# Fitting a helical minibinder to an aldehyde-activating protein

The site on this aldehyde-activating protein from Rhodobacterales posed a problem of mixed chemistry. Tryptophans, methionines and prolines lay among serines, glutamates and exposed backbone, so a partner had to cover nonpolar surface while accommodating polar groups that would otherwise bond to water.

Target sequence: MTMAGTTEGGCLCGKVRYTLATAPECYGACHCGMCRKFSGGIELGLEVPPGGITWTGEENIGTFSSSEWAERGFCKLCGSSLYWKLTAEGPMQGLLSLSAGSLDSLEGLTFNNEVYVDHMQGDHAFADNDKRNRMTEADVMAMVAAGGEAH

Starting binder, with 88 residues and four helices: MSKIRRLAENGMMEWLQIYEQVGLDELMKKSREEIRRMLDNEFEEKLKMNIREGRIESEEEIEEFRRDFEELSEWALDLIEKIKRARQ

Predicted structure:
Amino acid sequence: MTMAGTTEGGCLCGKVRYTLATAPECYGACHCGMCRKFSGGIELGLEVPPGGITWTGEENIGTFSSSEWAERGFCKLCGSSLYWKLTAEGPMQGLLSLSAGSLDSLEGLTFNNEVYVDHMQGDHAFADNDKRNRMTEADVMAMVAAGGEAH
Amino acid sequence: MSKIRRLAENGMMEWLQIYEQVGLDELMKKSREEIRRMLDNEFEEKLKMNIREGRIESEEEIEEFRRDFEELSEWALDLIEKIKRARQ
């Protein structure tokens, strides 16, 4: 049984909406500084495959080029954070990390990972942190820098 | 799109996202050869993980993943070189 709210979402004011082709199963938290400033809090995100999202009100999406290969999208009317998207021309153009807070409901999804936990600001933390994979910047870099150092 | 191709694309997207977040300026200081070695190592780590987790199982799937990731790596190398030139 697919819950309607799990596949649908949008911004606070409703002028940007979307439908996901496939219900997501999990999401994670990113504590890095860029994500913190983009979301105004701890960014919760999930991957959306190419062609996996259909927008309504796309003309109301504002963008910020966060690097030469990516943009972050938000509703330019209400400011809601929506996505990180790969924009570089090529085979991966349009791959997207969706801000999970923009989903109408998170019910049924598993919060299963956190990255950059050593960048966490303040003294707030998620409950039940032993139930998910938690990675520091060093852990993330070791994972993607070709395993130059064993963990 | 095949399952294996999607695994390769997700791995490369993750790599690009991470370097944007915490290593973009340092990445731009590296030579093409250094970045190629980093991507080759990323391929090996992602292959090991995908095999361990049951997402890649046969030799045919391993070869498909290798081919796809190598294609994406060449694209990423060209992209980074273009950006390095534009930043000069």
């Amino acid at each position: 049984m697919t819950m309607a709210g799990t596949t649908e979402g949008g911004c606070l004011c409703g002028k940007v909406r979307y439908t996901l082709a496939t219900a997501p199963e999990c999401y994670g938290a990113c504590h890095c500084g860029m994500c913190r400033k983009f979301s105004g809090g701890i960014e919760l995100g999930l991957e959306v495959p190419p062609g996996g999202i259909t927008w309504t009100g796309e003309e109301n999406i504002g963008t910020f080029s966060s690097s030469e290969w990516a943009e972050r999208g938000f509703c330019k009317l209400c400011g809601s954070s929506l996505y990180w998207k790969l924009t570089a021309e090529g085979p991966m153009q349009g791959l997207l990390s969706l801000s999970a807070g923009s989903l109408d409901s998170l019910e049924g999804l598993t919060f299963n990972n956190e990255v950059y936990v050593d960048h966490m600001q303040g003294d707030h933390a998620f409950a039940d942190n032993d139930k998910r994979n938690r990675m520091t910047e060093a852990d993330v870099m070791a994972m993607v820098a070709a395993g130059g150092e064993a963990h | 799109m095949s399952k294996i191709r999607r695994l390769a694309e997700n791995g490369m997207m993750e790599w690009l996202q991470i370097y944007e977040q915490v290593g973009l300026d340092e990445l731009m200081k590296k030579s093409r050869e250094e970045i190629r070695r980093m991507l080759d190592n990323e391929f090996e780590e992602k292959l090991k993980m995908n095999i361990r987790e049951g997402r890649i199982e046969s030799e045919e799937e391993i070869e498909e993943f290798r081919r796809d990731f190598e294609e994406l790596s060449e694209w990423a190398l060209d992209l980074i070189e273009k950006i390095k030139r534009a930043r000069q």

Every structure and binding outcome described here was predicted by computation, and none was measured. Each mutant was compared with the reference, the best design up to that point. Residues belong to the binder unless identified as the target's.

## L16F

L16F was predicted to strengthen binding. In helix 1, leucine had rested against target W69 and formed a backbone hydrogen bond with it. Phenylalanine kept both interactions and also reached target L86, suggesting that the larger ring better filled the nonpolar space between them. This mutant became the reference.

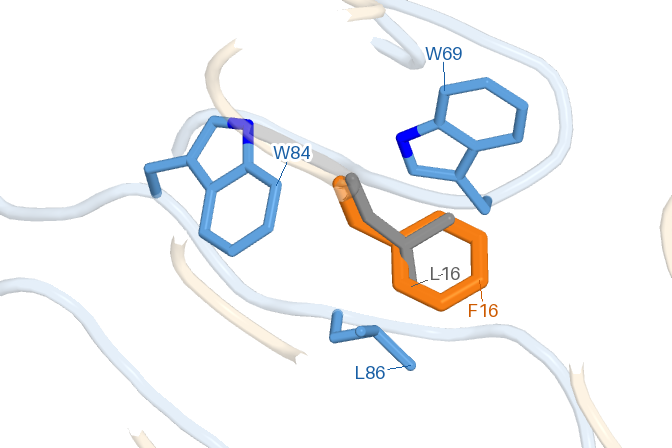
L16F is shown with the old side chain in gray, the new one in orange, and target W69, W84 and L86 in blue. Throughout, dashed lines are the polar contacts of just the one model drawn; the text counts only contacts that most of the models share.

## R37K

R37K left predicted affinity essentially unchanged. The helix 3 arginine had only grazed target G147 and G148, and lysine brushed the first of these. Exchanging one cation for another at so marginal a contact probably mattered little, and the reference stood.

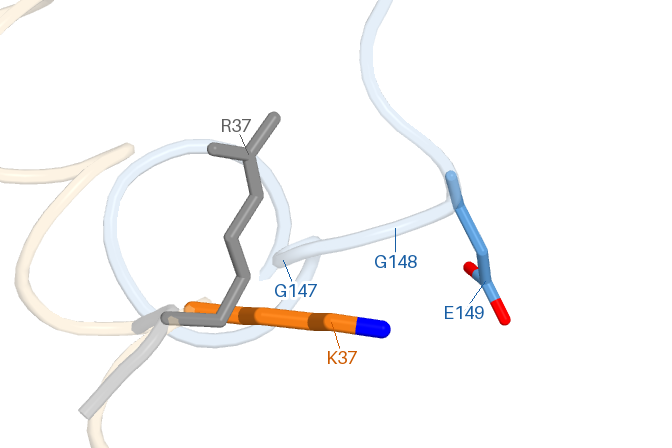
R37K is shown beside target G147, G148 and E149.

## R37Q + W75R

The R37Q + W75R mutant was predicted to bind far more weakly and was discarded. In helix 4, W75 had covered target L86 and the loop from A88 to M92, hydrogen-bonding to the backbone of target E89. Arginine retained only target P91, while Q37 gave up contacts that were already faint. Loss of the broad indole ring was the likelier cause, although the replacements were not separated.

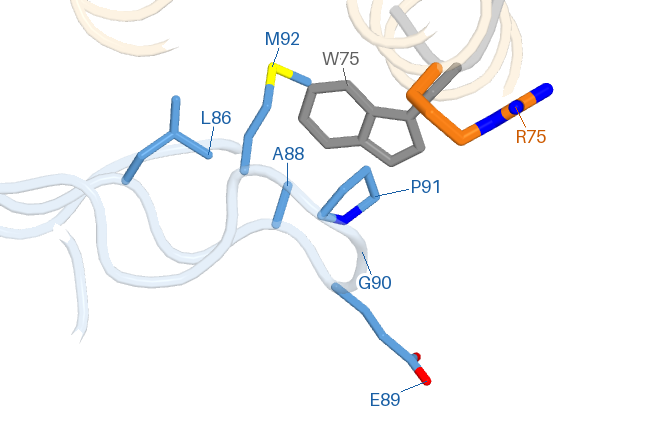
W75R is shown with target L86 and the target loop from A88 to M92.

## N41Q

With N41Q, predicted affinity stayed about the same. Asparagine in helix 3 had lain against target G147. The longer glutamine also reached target A146 and hydrogen-bonded to its backbone, but the new bond may only have repaid the cost of displacing water. N41 was retained.

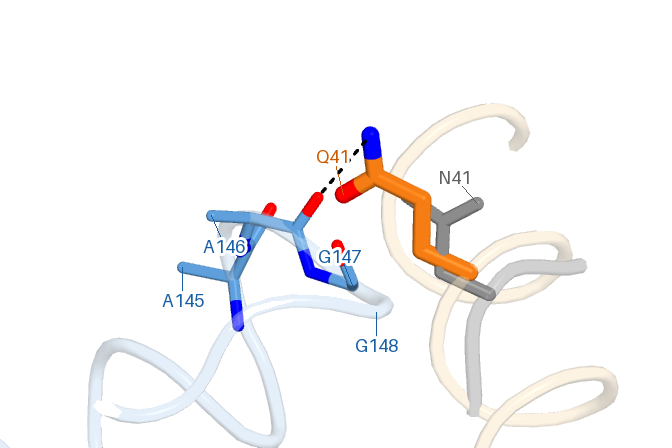
N41Q is shown alongside target A145 through G148.

## E42D

Predicted affinity was higher with E42D, which joined L16F in the reference. The helix 3 glutamate had skimmed target V144, and aspartate lightly touched target M143 and V144. These faint contacts did not explain the gain. The shorter acid may have let its neighbors settle differently, since Y19 acquired a hydrogen bond to the backbone of target V144 and M38 met target G147.

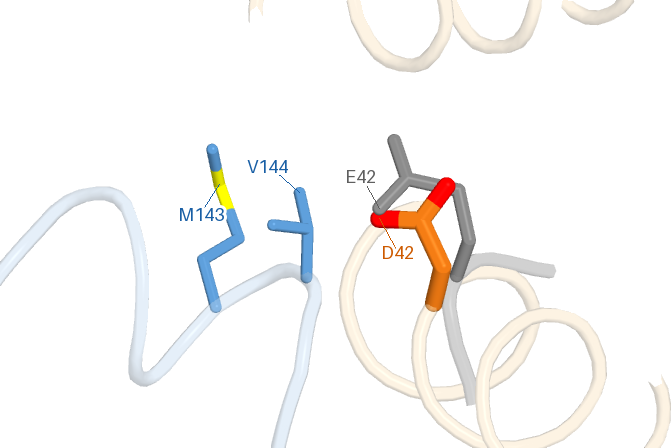
E42D is shown near target M143 and V144.

## Y19S

Y19S made no appreciable difference to predicted binding and was not adopted. Serine at this helix 1 position still touched target W69 but lost tyrosine's contacts with target M141 and V144, including the hydrogen bond. Either those interactions contributed little, or new ones compensated, such as a backbone hydrogen bond between D42 and target M143.

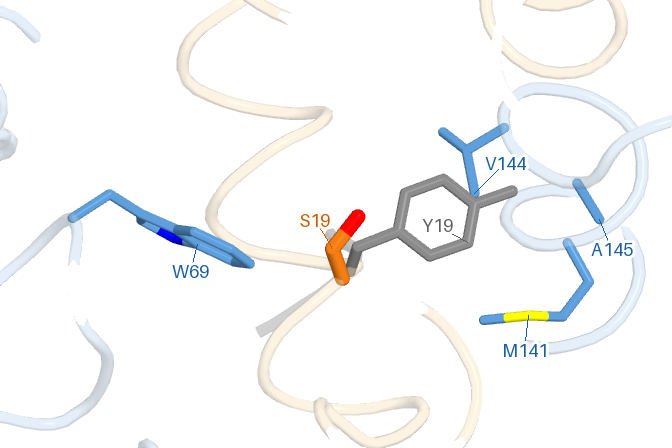
Y19S is shown with target W69, M141, V144 and A145.

## I83H

I83H was predicted to weaken binding, so isoleucine stayed. Both side chains touched target E68 and W69 from helix 4, but in the mutant F16 lost its backbone hydrogen bond to target W69 and its contact with target L86. The flatter, more polar histidine may have disturbed how the binder sat around the target tryptophan.

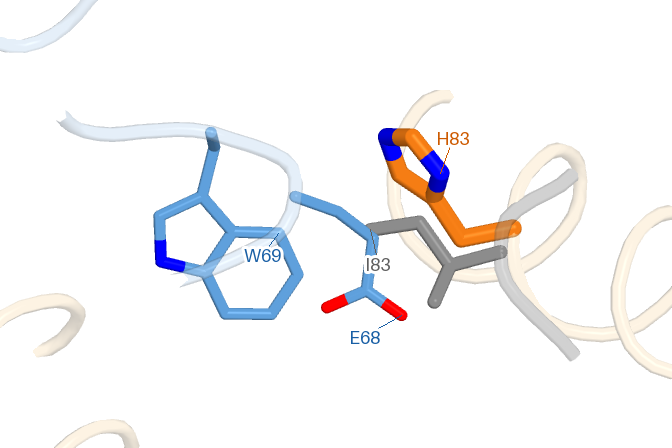
I83H is shown next to target E68 and W69.

## L24K

The L24K mutant was predicted to bind about as tightly as the reference and was set aside. Lysine preserved the helix 2 leucine's contact with target W69, presumably through its methylene groups, and added a hydrogen bond to the backbone of target S66. Reduced packing by F16 and Y19 may have offset that addition.

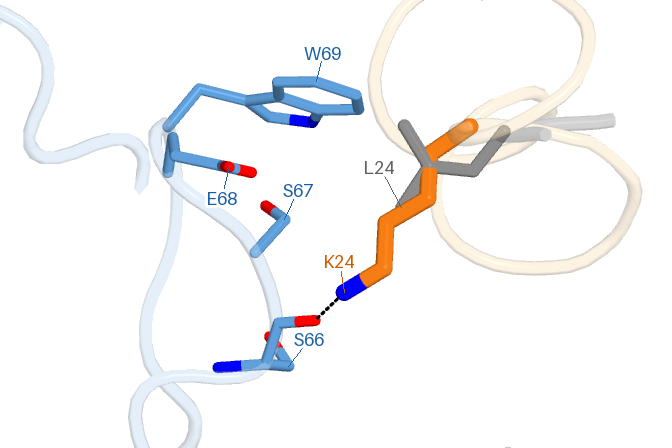
L24K is shown beside target S66 through W69.

## I18K + E20M

Predicted affinity was much lower for I18K + E20M, and neither replacement was kept. In helix 1, I18 had nestled against target V140 and V144, while E20 had hydrogen-bonded to target S66, S67 and W84 and formed a salt bridge with target R72. The mutant could not be placed reliably, leaving its contacts unknown. Methionine could not have reproduced the carboxylate's network, and lysine would have brought charge to a nonpolar patch, so either or both may have been responsible.

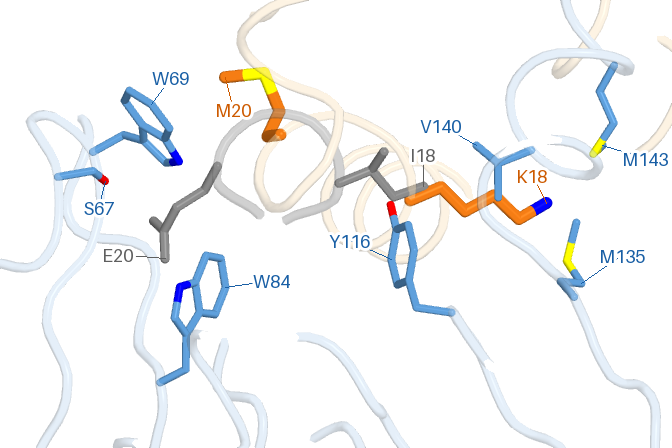
I18K and E20M are shown with target S67, W69, W84, Y116, M135, V140 and M143.

## F16D + E45Q + L79H

Together, F16D + E45Q + L79H were predicted to weaken binding greatly and were rejected. F16 had bridged target W69 and L86, L79 had leaned on target A88, and E45 had scarcely reached target M143. No dependable binding geometry emerged for the mutant. Putting a carboxylate in place of the phenyl ring was plausibly costly, but its share could not be separated from those of the other replacements.

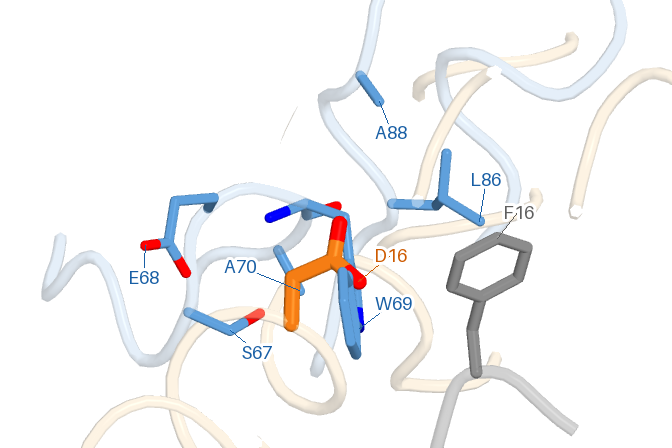
F16D, laid onto the reference's pose, is shown with target S67 through A70, L86 and A88.

## E9M + M13R + M38L

The E9M + M13R + M38L mutant was predicted to bind more tightly and became the reference. Where E9 in helix 1 had made only glancing contacts, methionine settled against target P50, M92 and L95. R13 kept the former methionine's packing with target W84 and L95, though not with target E47. In helix 3, L38 held on to target A145 and G148 but lost target G147. Matching a nonpolar side chain to the nonpolar patch at position 9 was a reasonable explanation, though no mutant isolated it.

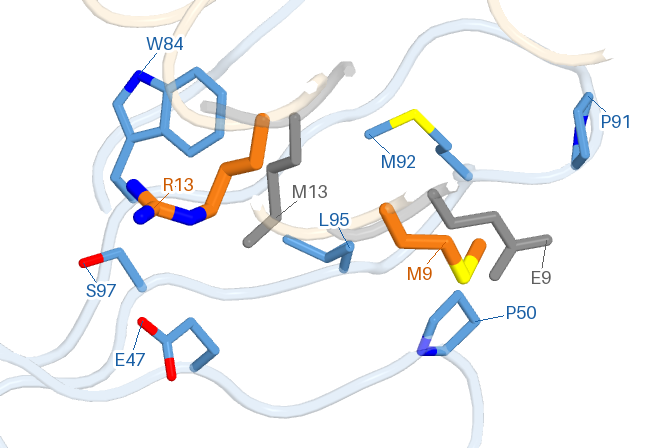
E9M and M13R are shown with target E47, P50, W84, P91, M92, L95 and S97.

## D42M + E45Y

D42M + E45Y gave higher predicted affinity, and both replacements were carried forward. Aspartate had hardly engaged the target, whereas M42 packed against target M143 and shared a backbone-to-backbone hydrogen bond with it. Y45 touched the same residue, as glutamate had in the reference. Trading two acids for less polar side chains probably made helix 3 a better partner for the target methionine, although their separate contributions were unresolved.

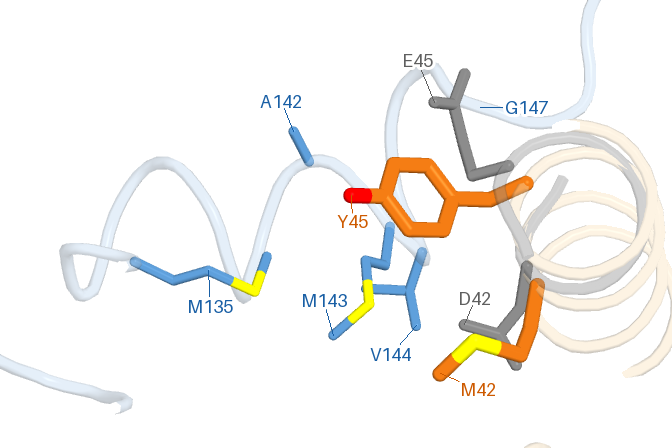
D42M and E45Y are shown with target M135, A142, M143, V144 and G147.

## Y45L + R87K

Y45L + R87K lowered predicted affinity, leaving the reference in place. Leucine maintained contact with target M143 and added target G147 and G148, while lysine preserved the helix 4 salt bridge to target E68. These direct contacts offered no clear explanation. Indirect losses may have mattered, including the hydrogen bonds from E20 to target W69 and from N41 to the backbone of target V144.

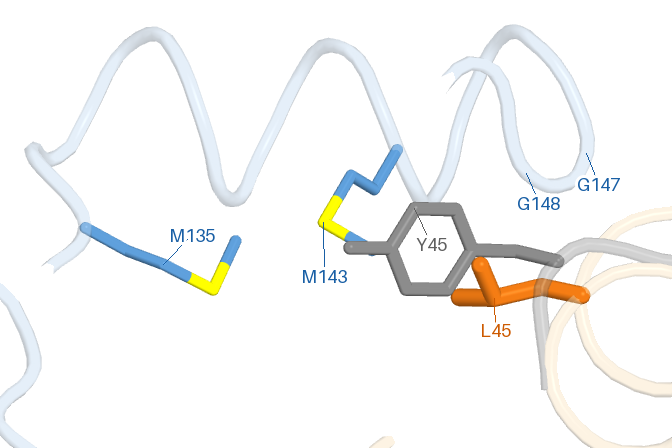
Y45L is shown with target M135, M143, G147 and G148.

## R6N

R6N was predicted to be roughly neutral for binding and was not kept. Arginine, early in helix 1, had lain across target P49, which the shorter asparagine only just reached. That peripheral contact may have been worth little, or a new hydrogen bond between Q17 and target S97 may have balanced its loss.

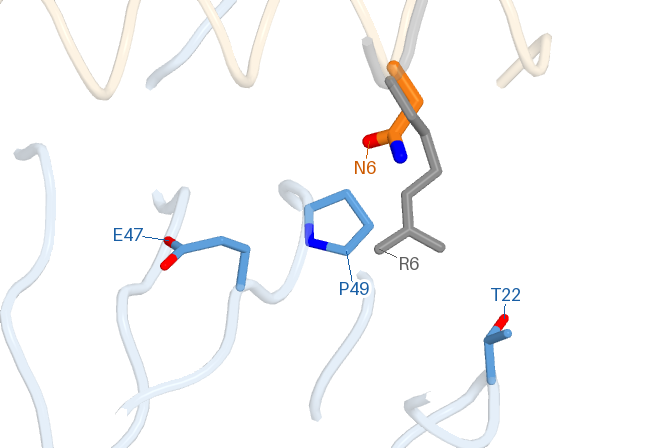
R6N is shown near target T22, E47 and P49.

## Y19L

Predicted affinity held about steady with Y19L, and tyrosine remained in the reference. Leucine kept the contact with target W69 but released target V144, which I18, L38 and M42 now touched. As with serine earlier, the interface seemed able to adjust to the absence of the aromatic ring.

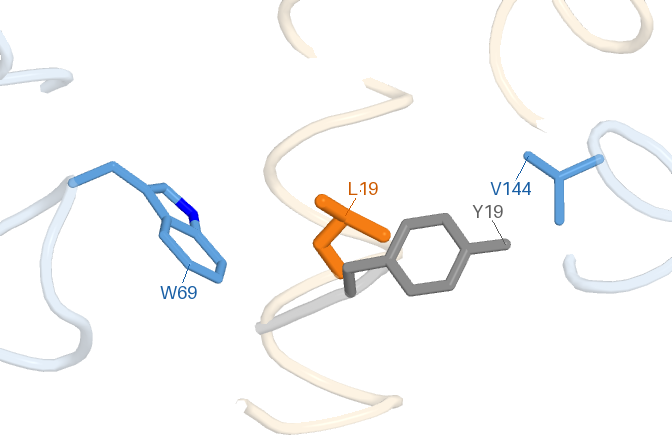
Y19L is shown with target W69 and V144.

## L27W + Y45H

The L27W + Y45H mutant was predicted to bind more weakly and was dropped. L27 in helix 2 had touched target W69, but the bulkier tryptophan found no lasting contact, and the same target residue also lost its packing with L24 and its hydrogen bond with E20. Histidine, like tyrosine, lay against target M143. Disruption around the target tryptophan, poorer coverage of the methionine, or both could have accounted for the result.

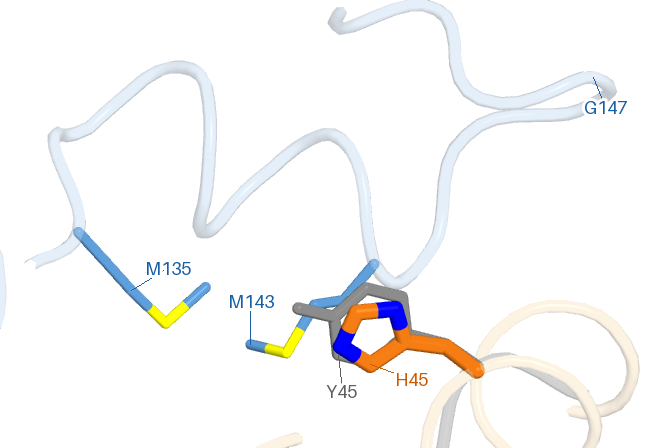
Y45H is shown with target M135, M143 and G147.

## The resulting design

The best design overall was the reference established by D42M + E45Y. It carried E9M + M13R + L16F + M38L + E42M + E45Y relative to the start and was predicted to bind far more tightly, through a confidently modelled interface.

Final sequence: MSKIRRLAMNGMREWFQIYEQVGLDELMKKSREEIRRLLDNMFEYKLKMNIREGRIESEEEIEEFRRDFEELSEWALDLIEKIKRARQ

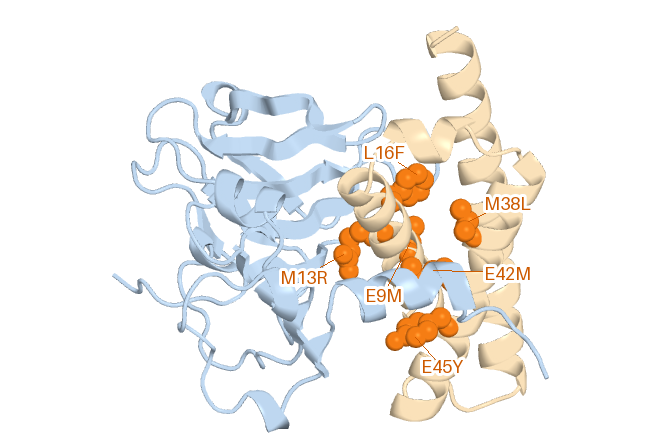
The final complex is shown with the target in pale blue, the binder in pale orange, and side chains that differ from the start as orange spheres.

## What the predictions favored

The predictions favored nonpolar packing arranged around a polar anchor. Helix 1 supplied both, with phenylalanine at position 16 against target W69 and L86, and glutamate at 20 hydrogen-bonded to target S66, S67, W69 and W84. Tryptophan at 75 covered the target loop around P91, while aliphatic residues at 27 and 83 flanked target W69. The preferred combinations also placed methionine at 9 against target P50, M92 and L95, isoleucine at 18 against target V140, and methionine at 42 and tyrosine at 45 against target M143. Arginines at 13 and 87 formed salt bridges with target E47 and E68, respectively.

Positions 6, 19, 24, 37 and 41 tolerated the single replacements tried, and an extra hydrogen bond did not by itself ensure higher predicted affinity. The predictions disfavored histidine at 83 and both pairs that removed Y45. The changes most worth avoiding, though tested only in combinations, were those that put charge in place of the hydrophobic side chains at 16, 18 or 75, or took away the carboxylate at 20.